The target is the bacterial transcriptional regulator MraZ.

Target sequence: MDTAQGEGDLMSFRGNYEYQLDRGRVAIPPRYREDFNAGAVMIPGVERCIEIWTLEGYESHEALLDEVPIELANGRMFRRAVSGYTFDVQKDAQGRLLIPPRLIEYAGLTKDVAVVGARECLEVWDRGAWEAQLDALAATRSEVLGEIGLRKQQSRLQSAHGQVG

Starting binder sequence: MEPTFDYDGQEFTAEEFAELFAEQLKEEYGITLTKRQFKILEQLFKILGGLLSDEEIREISPNMYAYLDKKKNQ

Predicted complex (target, then binder):
Amino acid sequence: MDTAQGEGDLMSFRGNYEYQLDRGRVAIPPRYREDFNAGAVMIPGVERCIEIWTLEGYESHEALLDEVPIELANGRMFRRAVSGYTFDVQKDAQGRLLIPPRLIEYAGLTKDVAVVGARECLEVWDRGAWEAQLDALAATRSEVLGEIGLRKQQSRLQSAHGQVG
Amino acid sequence: MEPTFDYDGQEFTAEEFAELFAEQLKEEYGITLTKRQFKILEQLFKILGGLLSDEEIREISPNMYAYLDKKKNQ
Repeated sequence: MDTAQGEGDLMSFRGNYEYQLDRGRVAIPPRYREDFNAGAVMIPGVERCIEIWTLEGYESHEALLDEVPIELANGRMFRRAVSGYTFDVQKDAQGRLLIPPRLIEYAGLTKDVAVVGARECLEVWDRGAWEAQLDALAATRSEVLGEIGLRKQQSRLQSAHGQVG
Repeated sequence: MEPTFDYDGQEFTAEEFAELFAEQLKEEYGITLTKRQFKILEQLFKILGGLLSDEEIREISPNMYAYLDKKKNQ
């Protein structure tokens, strides 16, 4: 009856939730609040967002990070820099998390934010920045699907009205 | 925009900088990173490059920069 099922397999975060920060606090979508009963870990995301991990999800993520011998190659200060932007937080009675000011600055958060499910974690984005990402993705997809390899003048004659702005 | 990393007047992407670290690990310690480990290293550089100045990156990566200095001076 022993199971090797990791808690990460049960935590597939999805969706897009529009919230406003309240004195630096962001709501956890109600659907996921129980996943954070034991606490959360916040770290910077690769794309100028904040990642919010469950404790179990972060332990798995941290184990992967530990497979890279960063301290050996770079020294102790490199690890200190990484650790200095990793924050343990607890939700309050209203299911909200206080975002550390360093992460607010990193992600450029203003009052309007988007909480986005990113499978293994939640991401917090400035709302305007998130909308710009969605617009850029839609524009790139339209260009790739409709116009790649067809920008020569001859090809353009048949697709001149297929371009969307 | 992707952050860049400066050494000796040349700019490197996070991927290129990670390649230099992987080379150092192999040459100085005999360690070959898996593809997964390399991707993690690249992501760490993307994050730190977005947080830190070129001067700060140099300060937290002394072994890498010492390696590069040694290779340059032969």

All structures and binding effects described here are predictions, not measurements, and may be mistaken.

## Variant 1: positions 40 and 62

With p.Ile40Val and p.Pro62Ile, the binder scores below the starting design, which remains the current lead. Its Ile40, in helix 2, rests against the target's Leu64, Leu65 and Val68, while its Pro62 grazes target Asn74. Valine shortens a hydrophobic side chain, and removing proline loosens the backbone. Either could matter, but the variant cannot be placed reliably on the target.

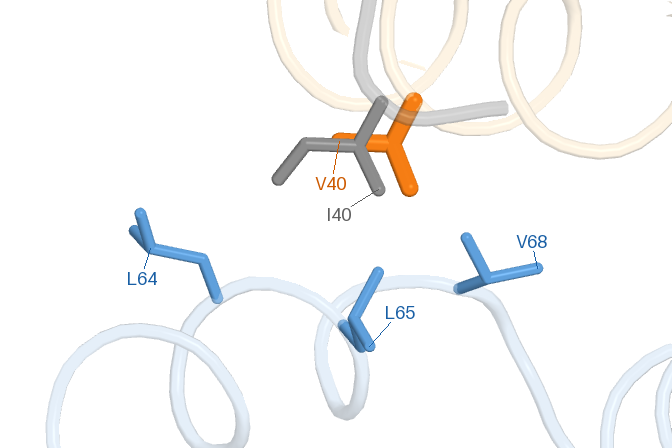
p.Ile40Val near target Leu64, Leu65 and Val68, with the old side chain gray, the new one orange and target residues blue. Dashes in these pictures mark polar contacts in a single prediction; the discussion ignores those that don't recur across predictions.

## Variant 2: position 21

The substitution p.Phe21Leu scores level with the current lead and is not kept. In helix 1, the binder's Phe21 touches target Ala73 and Asn74; leucine reaches only Ala73. A smaller nonpolar side chain appears adequate here.

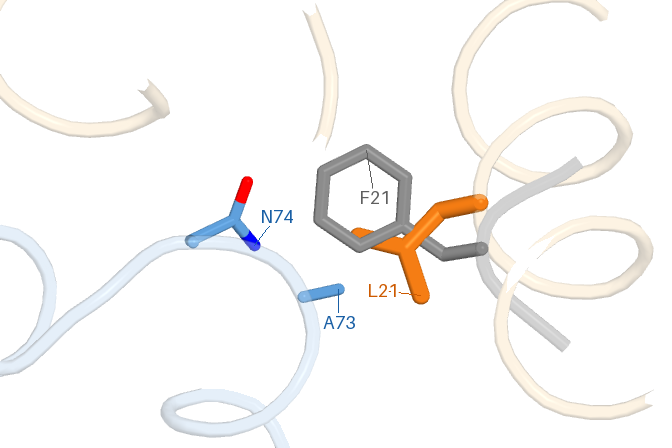
p.Phe21Leu beside target Ala73 and Asn74.

## Variant 3: position 33

Next, p.Leu33Met is computed to be neutral and is set aside. This binder loop residue trades its contact with target Pro69 for a glancing one with Val68. Binder Leu44 gains target Phe78 and Val82, perhaps offsetting the loss.

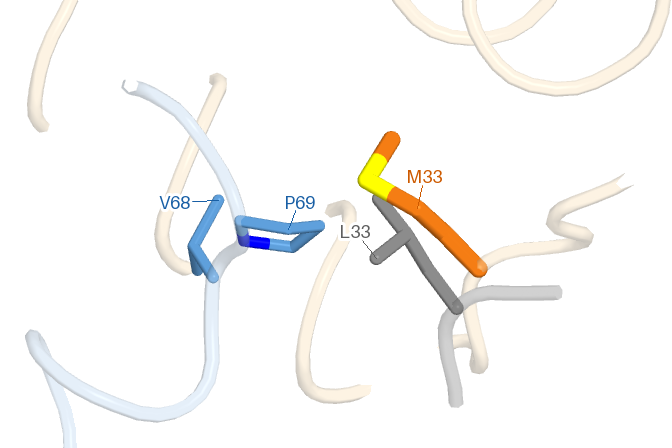
p.Leu33Met beside target Val68 and Pro69.

## Variant 4: positions 21, 36, 41 and 51

Together, p.Phe21Tyr, p.Arg36Met, p.Leu41Ile and p.Leu51Arg score far below the current lead and are discarded. No dependable complex emerges. In the lead, binder Leu41 meets target Val68, and Leu51 lies against target Tyr85 and Tyr106. Putting a charge into that aromatic patch may be costly, though the other substitutions could contribute.

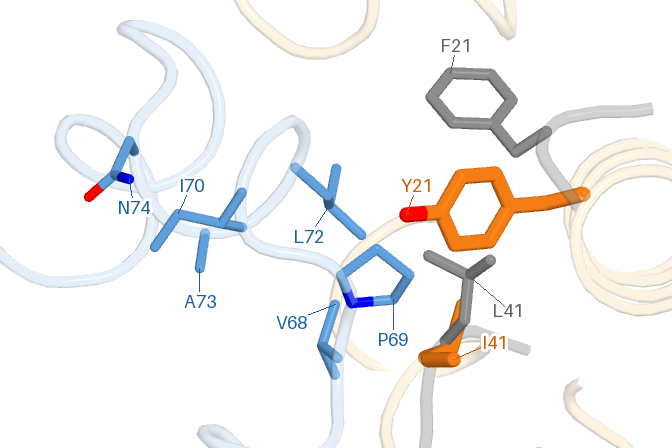
p.Phe21Tyr and p.Leu41Ile near target Val68, Ile70, Ala73 and Asn74.

## Variant 5: positions 52 and 61

The pair p.Leu52Phe and p.Ser61Leu is computed to be favorable and becomes the current lead. Both sit in binder loops. Leu52 only brushes target Tyr85, whereas phenylalanine settles against Tyr85 and Ala81. Leucine at 61 firms up a marginal contact with target Asn74. Both plausibly bury more nonpolar surface, and their shares cannot be separated.

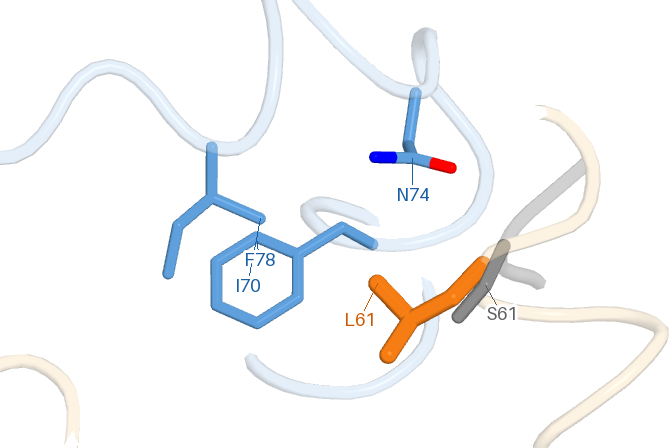
p.Ser61Leu near target Ile70, Asn74 and Phe78.

## Variant 6: positions 40 and 51

Combining p.Ile40Thr with p.Leu51Phe scores above the current lead, and both carry forward. The binder's Thr40 keeps target Leu65 and Val68 but gives up Leu64. Its Phe51 retains leucine's partners on the target, Pro44, Tyr85 and Tyr106, and adds Phe87 and Arg102, with a backbone hydrogen bond to the latter. A broad ring filling this aromatic pocket is the likelier explanation, although neither substitution is tested alone.

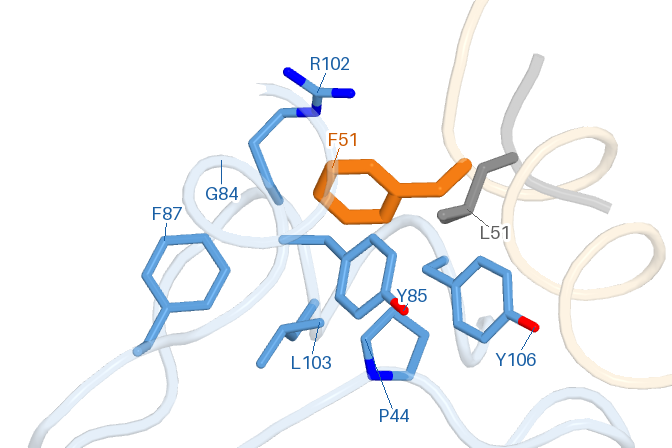
p.Leu51Phe among target Pro44, Tyr85, Phe87, Arg102 and Tyr106.

## Variant 7: positions 36, 41, 50 and 62

The set p.Arg36Lys, p.Leu41Tyr, p.Gly50Met and p.Pro62Tyr is computed to be strongly unfavorable and is dropped. In the lead, binder Arg36 forms a salt bridge with target Glu67, Leu41 touches target Val68 and Ile70, and Gly50 skims target Arg48 and Tyr106. Bulkier residues at 41, 50 and 62 might crowd the interface, but the variant's placement is too uncertain to tell.

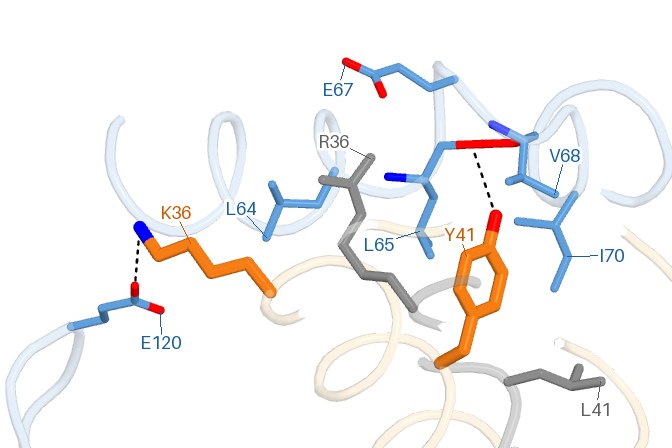
p.Leu41Tyr and p.Arg36Lys near target Glu67, Val68 and Ile70.

## Variant 8: positions 36, 43, 48 and 61

A variant carrying p.Arg36Ser, p.Gln43Ser, p.Leu48His and p.Leu61Ser scores far below the current lead, which stands. Its bound position is unresolved. Serine is probably too short to preserve Arg36's salt bridge or Gln43's contact with target Val46. Histidine also brings polarity where binder Leu48 meets target Phe78 and Tyr85.

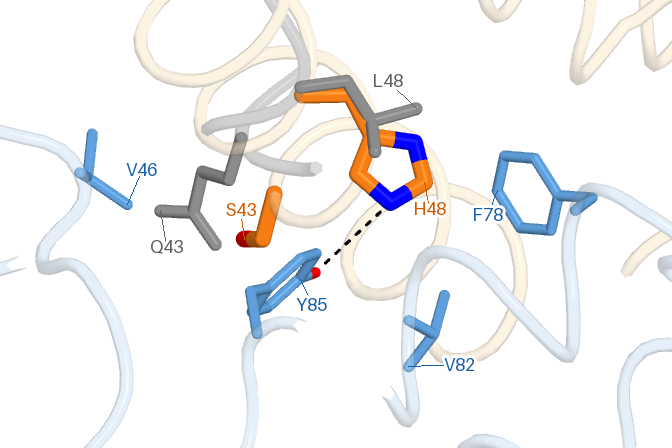
p.Leu48His and p.Gln43Ser near target Val46, Phe78 and Tyr85.

## Variant 9: positions 52 and 61

Introducing p.Phe52Leu and p.Leu61Met is computed to be unfavorable, so neither stays. The binder's Leu52 loses target Ala81 and Tyr85 and merely grazes Arg102. Its Met61 lets go of target Asn74, as does neighboring Pro62. Both sites seem to loosen, so either may be responsible.

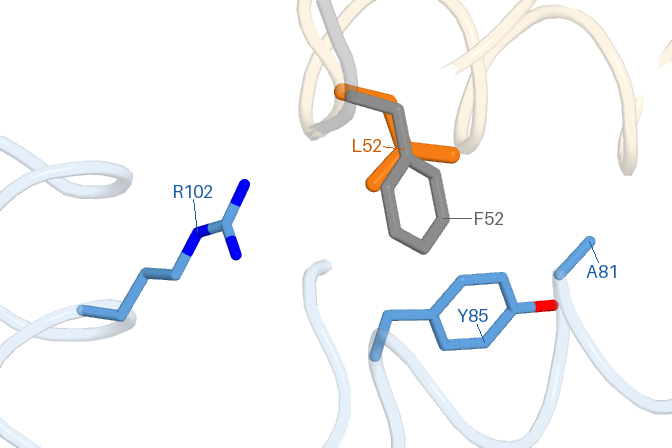
p.Phe52Leu near target Ala81, Tyr85 and Arg102.

## Variant 10: positions 21, 51, 52 and 61

With p.Phe21His, p.Phe51Tyr, p.Phe52Leu and p.Leu61Glu, the design scores far below the current lead and is abandoned. The prediction gives no trustworthy arrangement. Binder positions 21, 51 and 61 all become more polar, and 52 loses its ring. Burying polar groups without partners is generally costly, a possible explanation here.

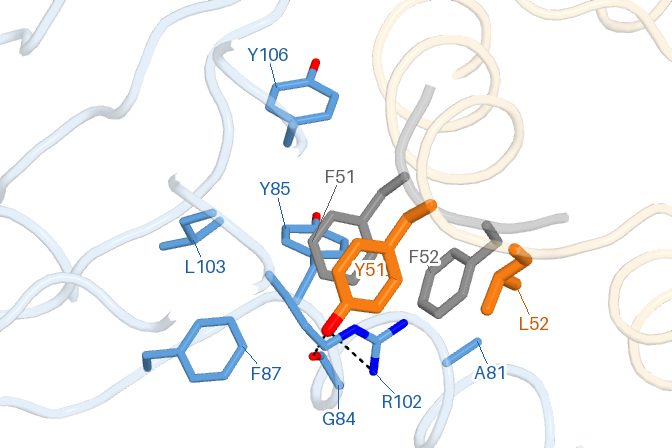
p.Phe51Tyr and p.Phe52Leu near target Ala81, Tyr85, Phe87 and Tyr106.

## Variant 11: positions 33 and 52

The substitutions p.Leu33Ile and p.Phe52His are computed to be strongly unfavorable and are not retained. The binder's Ile33 loses leucine's faint touch on target Pro69, and its His52 keeps target Tyr85 but not Ala81. Binder Thr40 and Leu41 also leave target Val68, and Phe51 loses its hydrogen bond. The size of the drop may reflect this wider loosening.

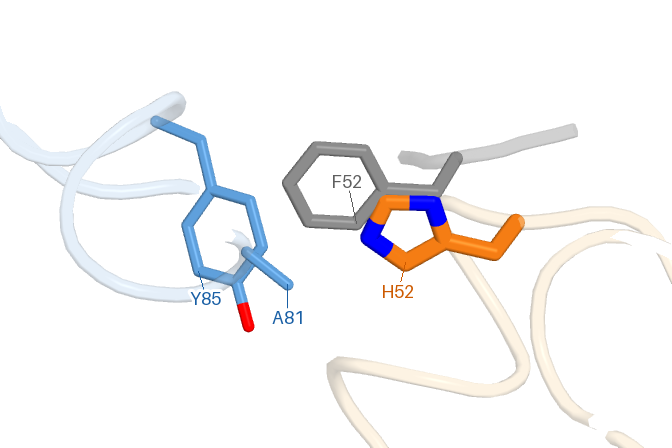
p.Phe52His beside target Ala81 and Tyr85.

## Variant 12: position 8

On its own, p.Asp8Asn scores about even with the current lead and is left out. Neither side chain engages the target from this binder loop, so removing the charge probably matters little.

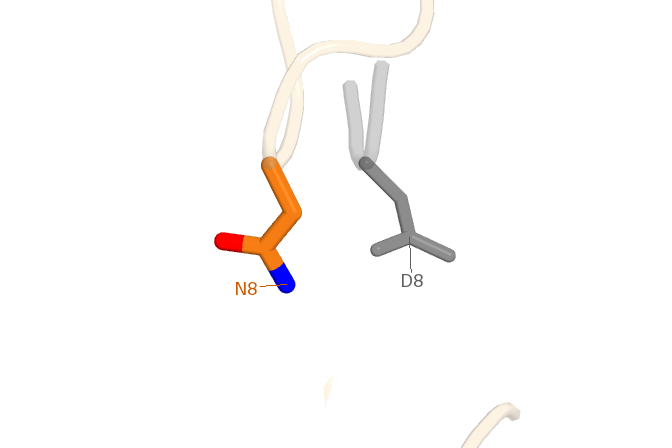
p.Asp8Asn, with no target residue close enough to draw.

## Variant 13: positions 24, 25, 47 and 59

Applied together, p.Gln24Trp, p.Leu25Phe, p.Ile47Leu and p.Glu59Phe score far below the current lead, and none is kept. In the lead, binder Leu25 contacts target Pro69, and Ile47 fits against target Pro44, Val46 and Tyr85; Gln24 and Glu59 are peripheral. Added aromatic bulk or altered branching at 47 could spoil the fit, but no reliable complex is available to decide.

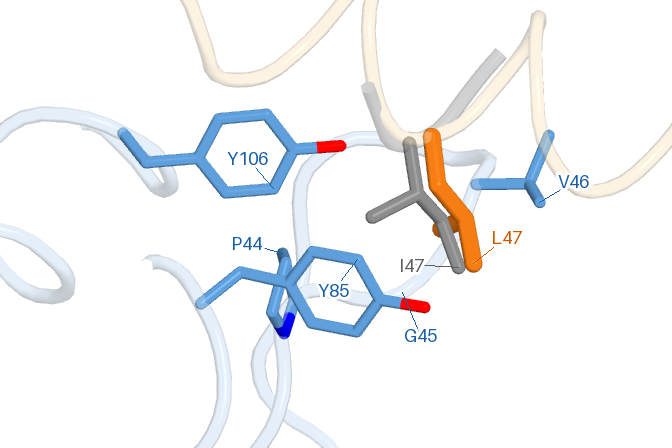
p.Ile47Leu near target Pro44, Val46 and Tyr85.

## Variant 14: positions 36 and 40

The combination of p.Arg36Lys and p.Thr40Met is computed to be neutral, leaving the current lead unchanged. The binder's Lys36 forgoes the salt bridge to target Glu67, while its Met40 keeps target Val68 and exchanges Leu65 for Leu64. Either the bridge contributes little or methionine compensates.

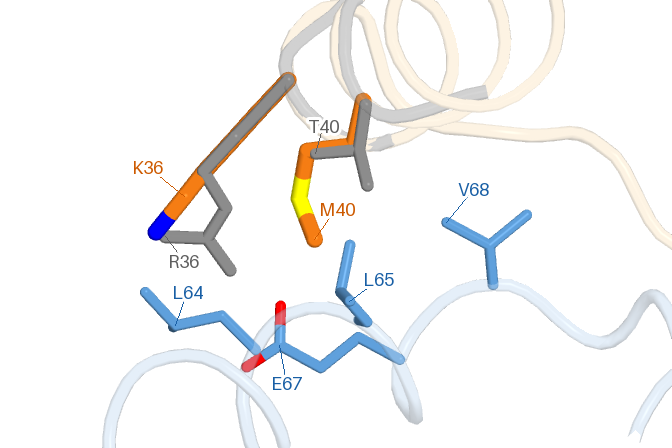
p.Thr40Met and p.Arg36Lys near target Leu64, Leu65, Glu67 and Val68.

## Variant 15: positions 51 and 61

Pairing p.Phe51Leu with p.Leu61Met scores below the current lead, and both are dropped. The binder's Met61 still touches target Asn74. Its Leu51, however, loses target Phe87 and Arg102, hydrogen bond included, and binder Ile47 and Leu48 slip off target Tyr85. This supports a ring at 51, although p.Leu61Met also appears in the unfavorable variant 9 and may share responsibility.

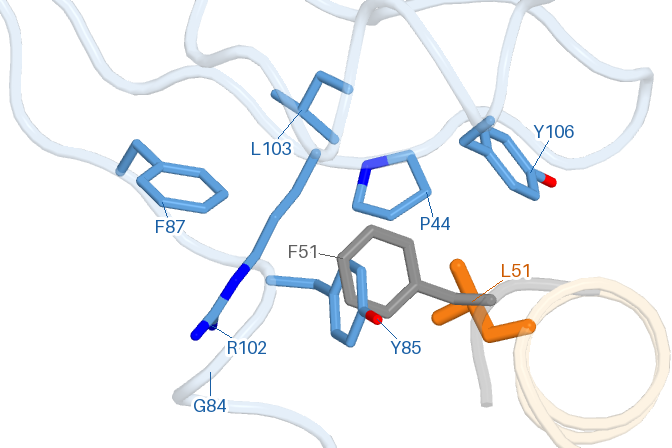
p.Phe51Leu among target Pro44, Tyr85, Phe87, Arg102 and Tyr106.

## Variant 16: positions 40, 43, 60 and 64

The group p.Thr40Ile, p.Gln43Asn, p.Ile60Val and p.Met64Gln is computed to be favorable and becomes the current lead. In the binder, Ile40 keeps target Val68 but not Leu65, Asn43 keeps target Val46, and Val60 keeps target Ala81 but not Phe78. Gln64 loses a backbone hydrogen bond to target Asn74. These contacts do not explain the gain, though binder Leu33 and Gln37 now also meet target Val68.

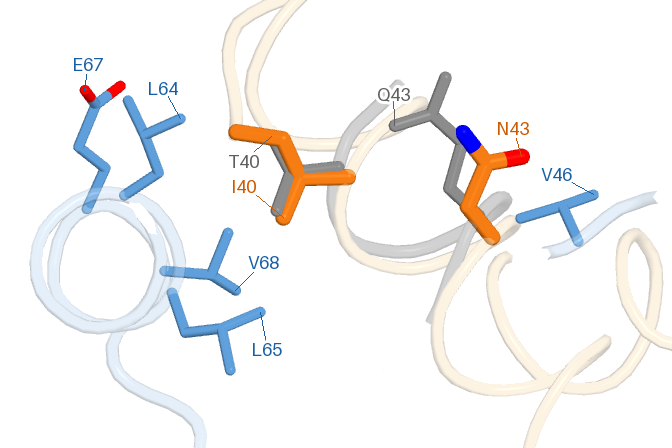
p.Thr40Ile and p.Gln43Asn near target Val46, Leu65 and Val68.

## Variant 17: position 33

The single substitution p.Leu33Tyr scores above the current lead and is adopted. The binder's Leu33 touches target Val68; tyrosine spans Val68 and Pro69 and hydrogen-bonds to Pro69's backbone. A ring tipped with a hydroxyl seems to suit this target loop, supplying a polar contact that leucine, methionine and isoleucine side chains cannot.

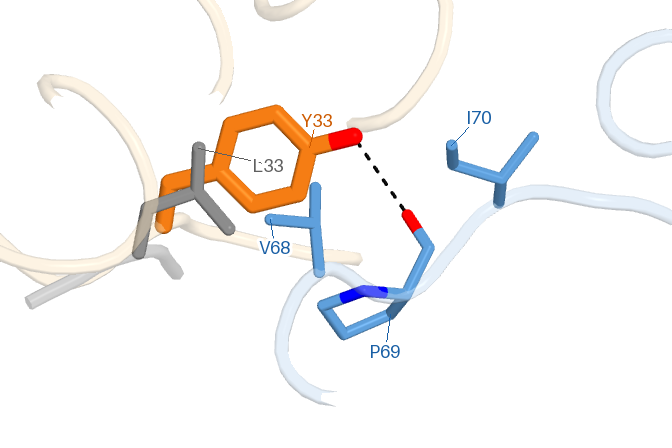
p.Leu33Tyr beside target Val68, Pro69 and Ile70.

## What the predictions favor

Variant 17 is the best design overall and scores far above the start, with a confidently predicted interface. It carries p.Leu33Tyr, p.Gln43Asn, p.Leu51Phe, p.Leu52Phe, p.Ile60Val, p.Ser61Leu and p.Met64Gln.

Final binder sequence: MEPTFDYDGQEFTAEEFAELFAEQLKEEYGITYTKRQFKILENLFKILGGFFSDEEIREVLPNQYAYLDKKKNQ

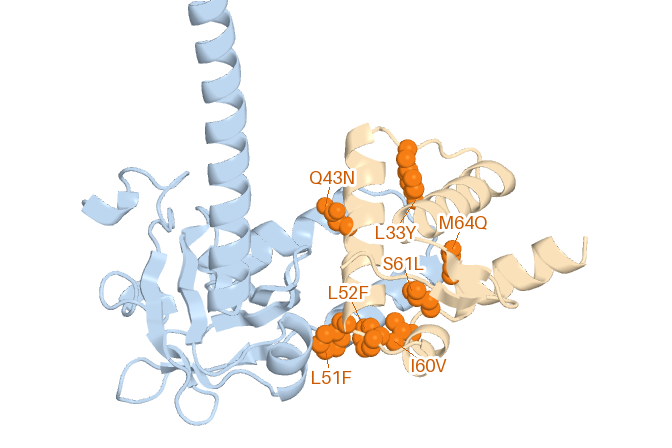
The final complex, with the target pale blue, the binder pale orange and side chains that differ from the start as orange spheres.

The predictions favor a mostly nonpolar binder face centered on helix 2. Phe51 fills the target pocket lined by Pro44, Tyr85, Phe87, Arg102, Leu103 and Tyr106, while binder Leu44, Ile47 and Leu48 cover the adjoining surface around target Val46, Phe78 and Tyr85. Phenylalanine at 52 and leucine at 61, finally beside target Gly84 and Met77/Phe78 respectively, are favored as a pair.

At the target's Val68–Pro69 loop, tyrosine at binder position 33 is the only gain traced to a single substitution. Polar contacts border the nonpolar face: binder Arg36 and Gln37 with target Glu67, Glu56 with target Arg102, and Asn63 with target Ala73 and Asn74. Binder position 40 appears to accept isoleucine, threonine or methionine, and 21 accepts phenylalanine or leucine.

The predictions argue against shrinking the rings at 51 and 52, adding polarity or charge at 48, 51, 52 or 61, and introducing several bulky residues at once. These cautions come from combined substitutions, so each is tentative for any one position.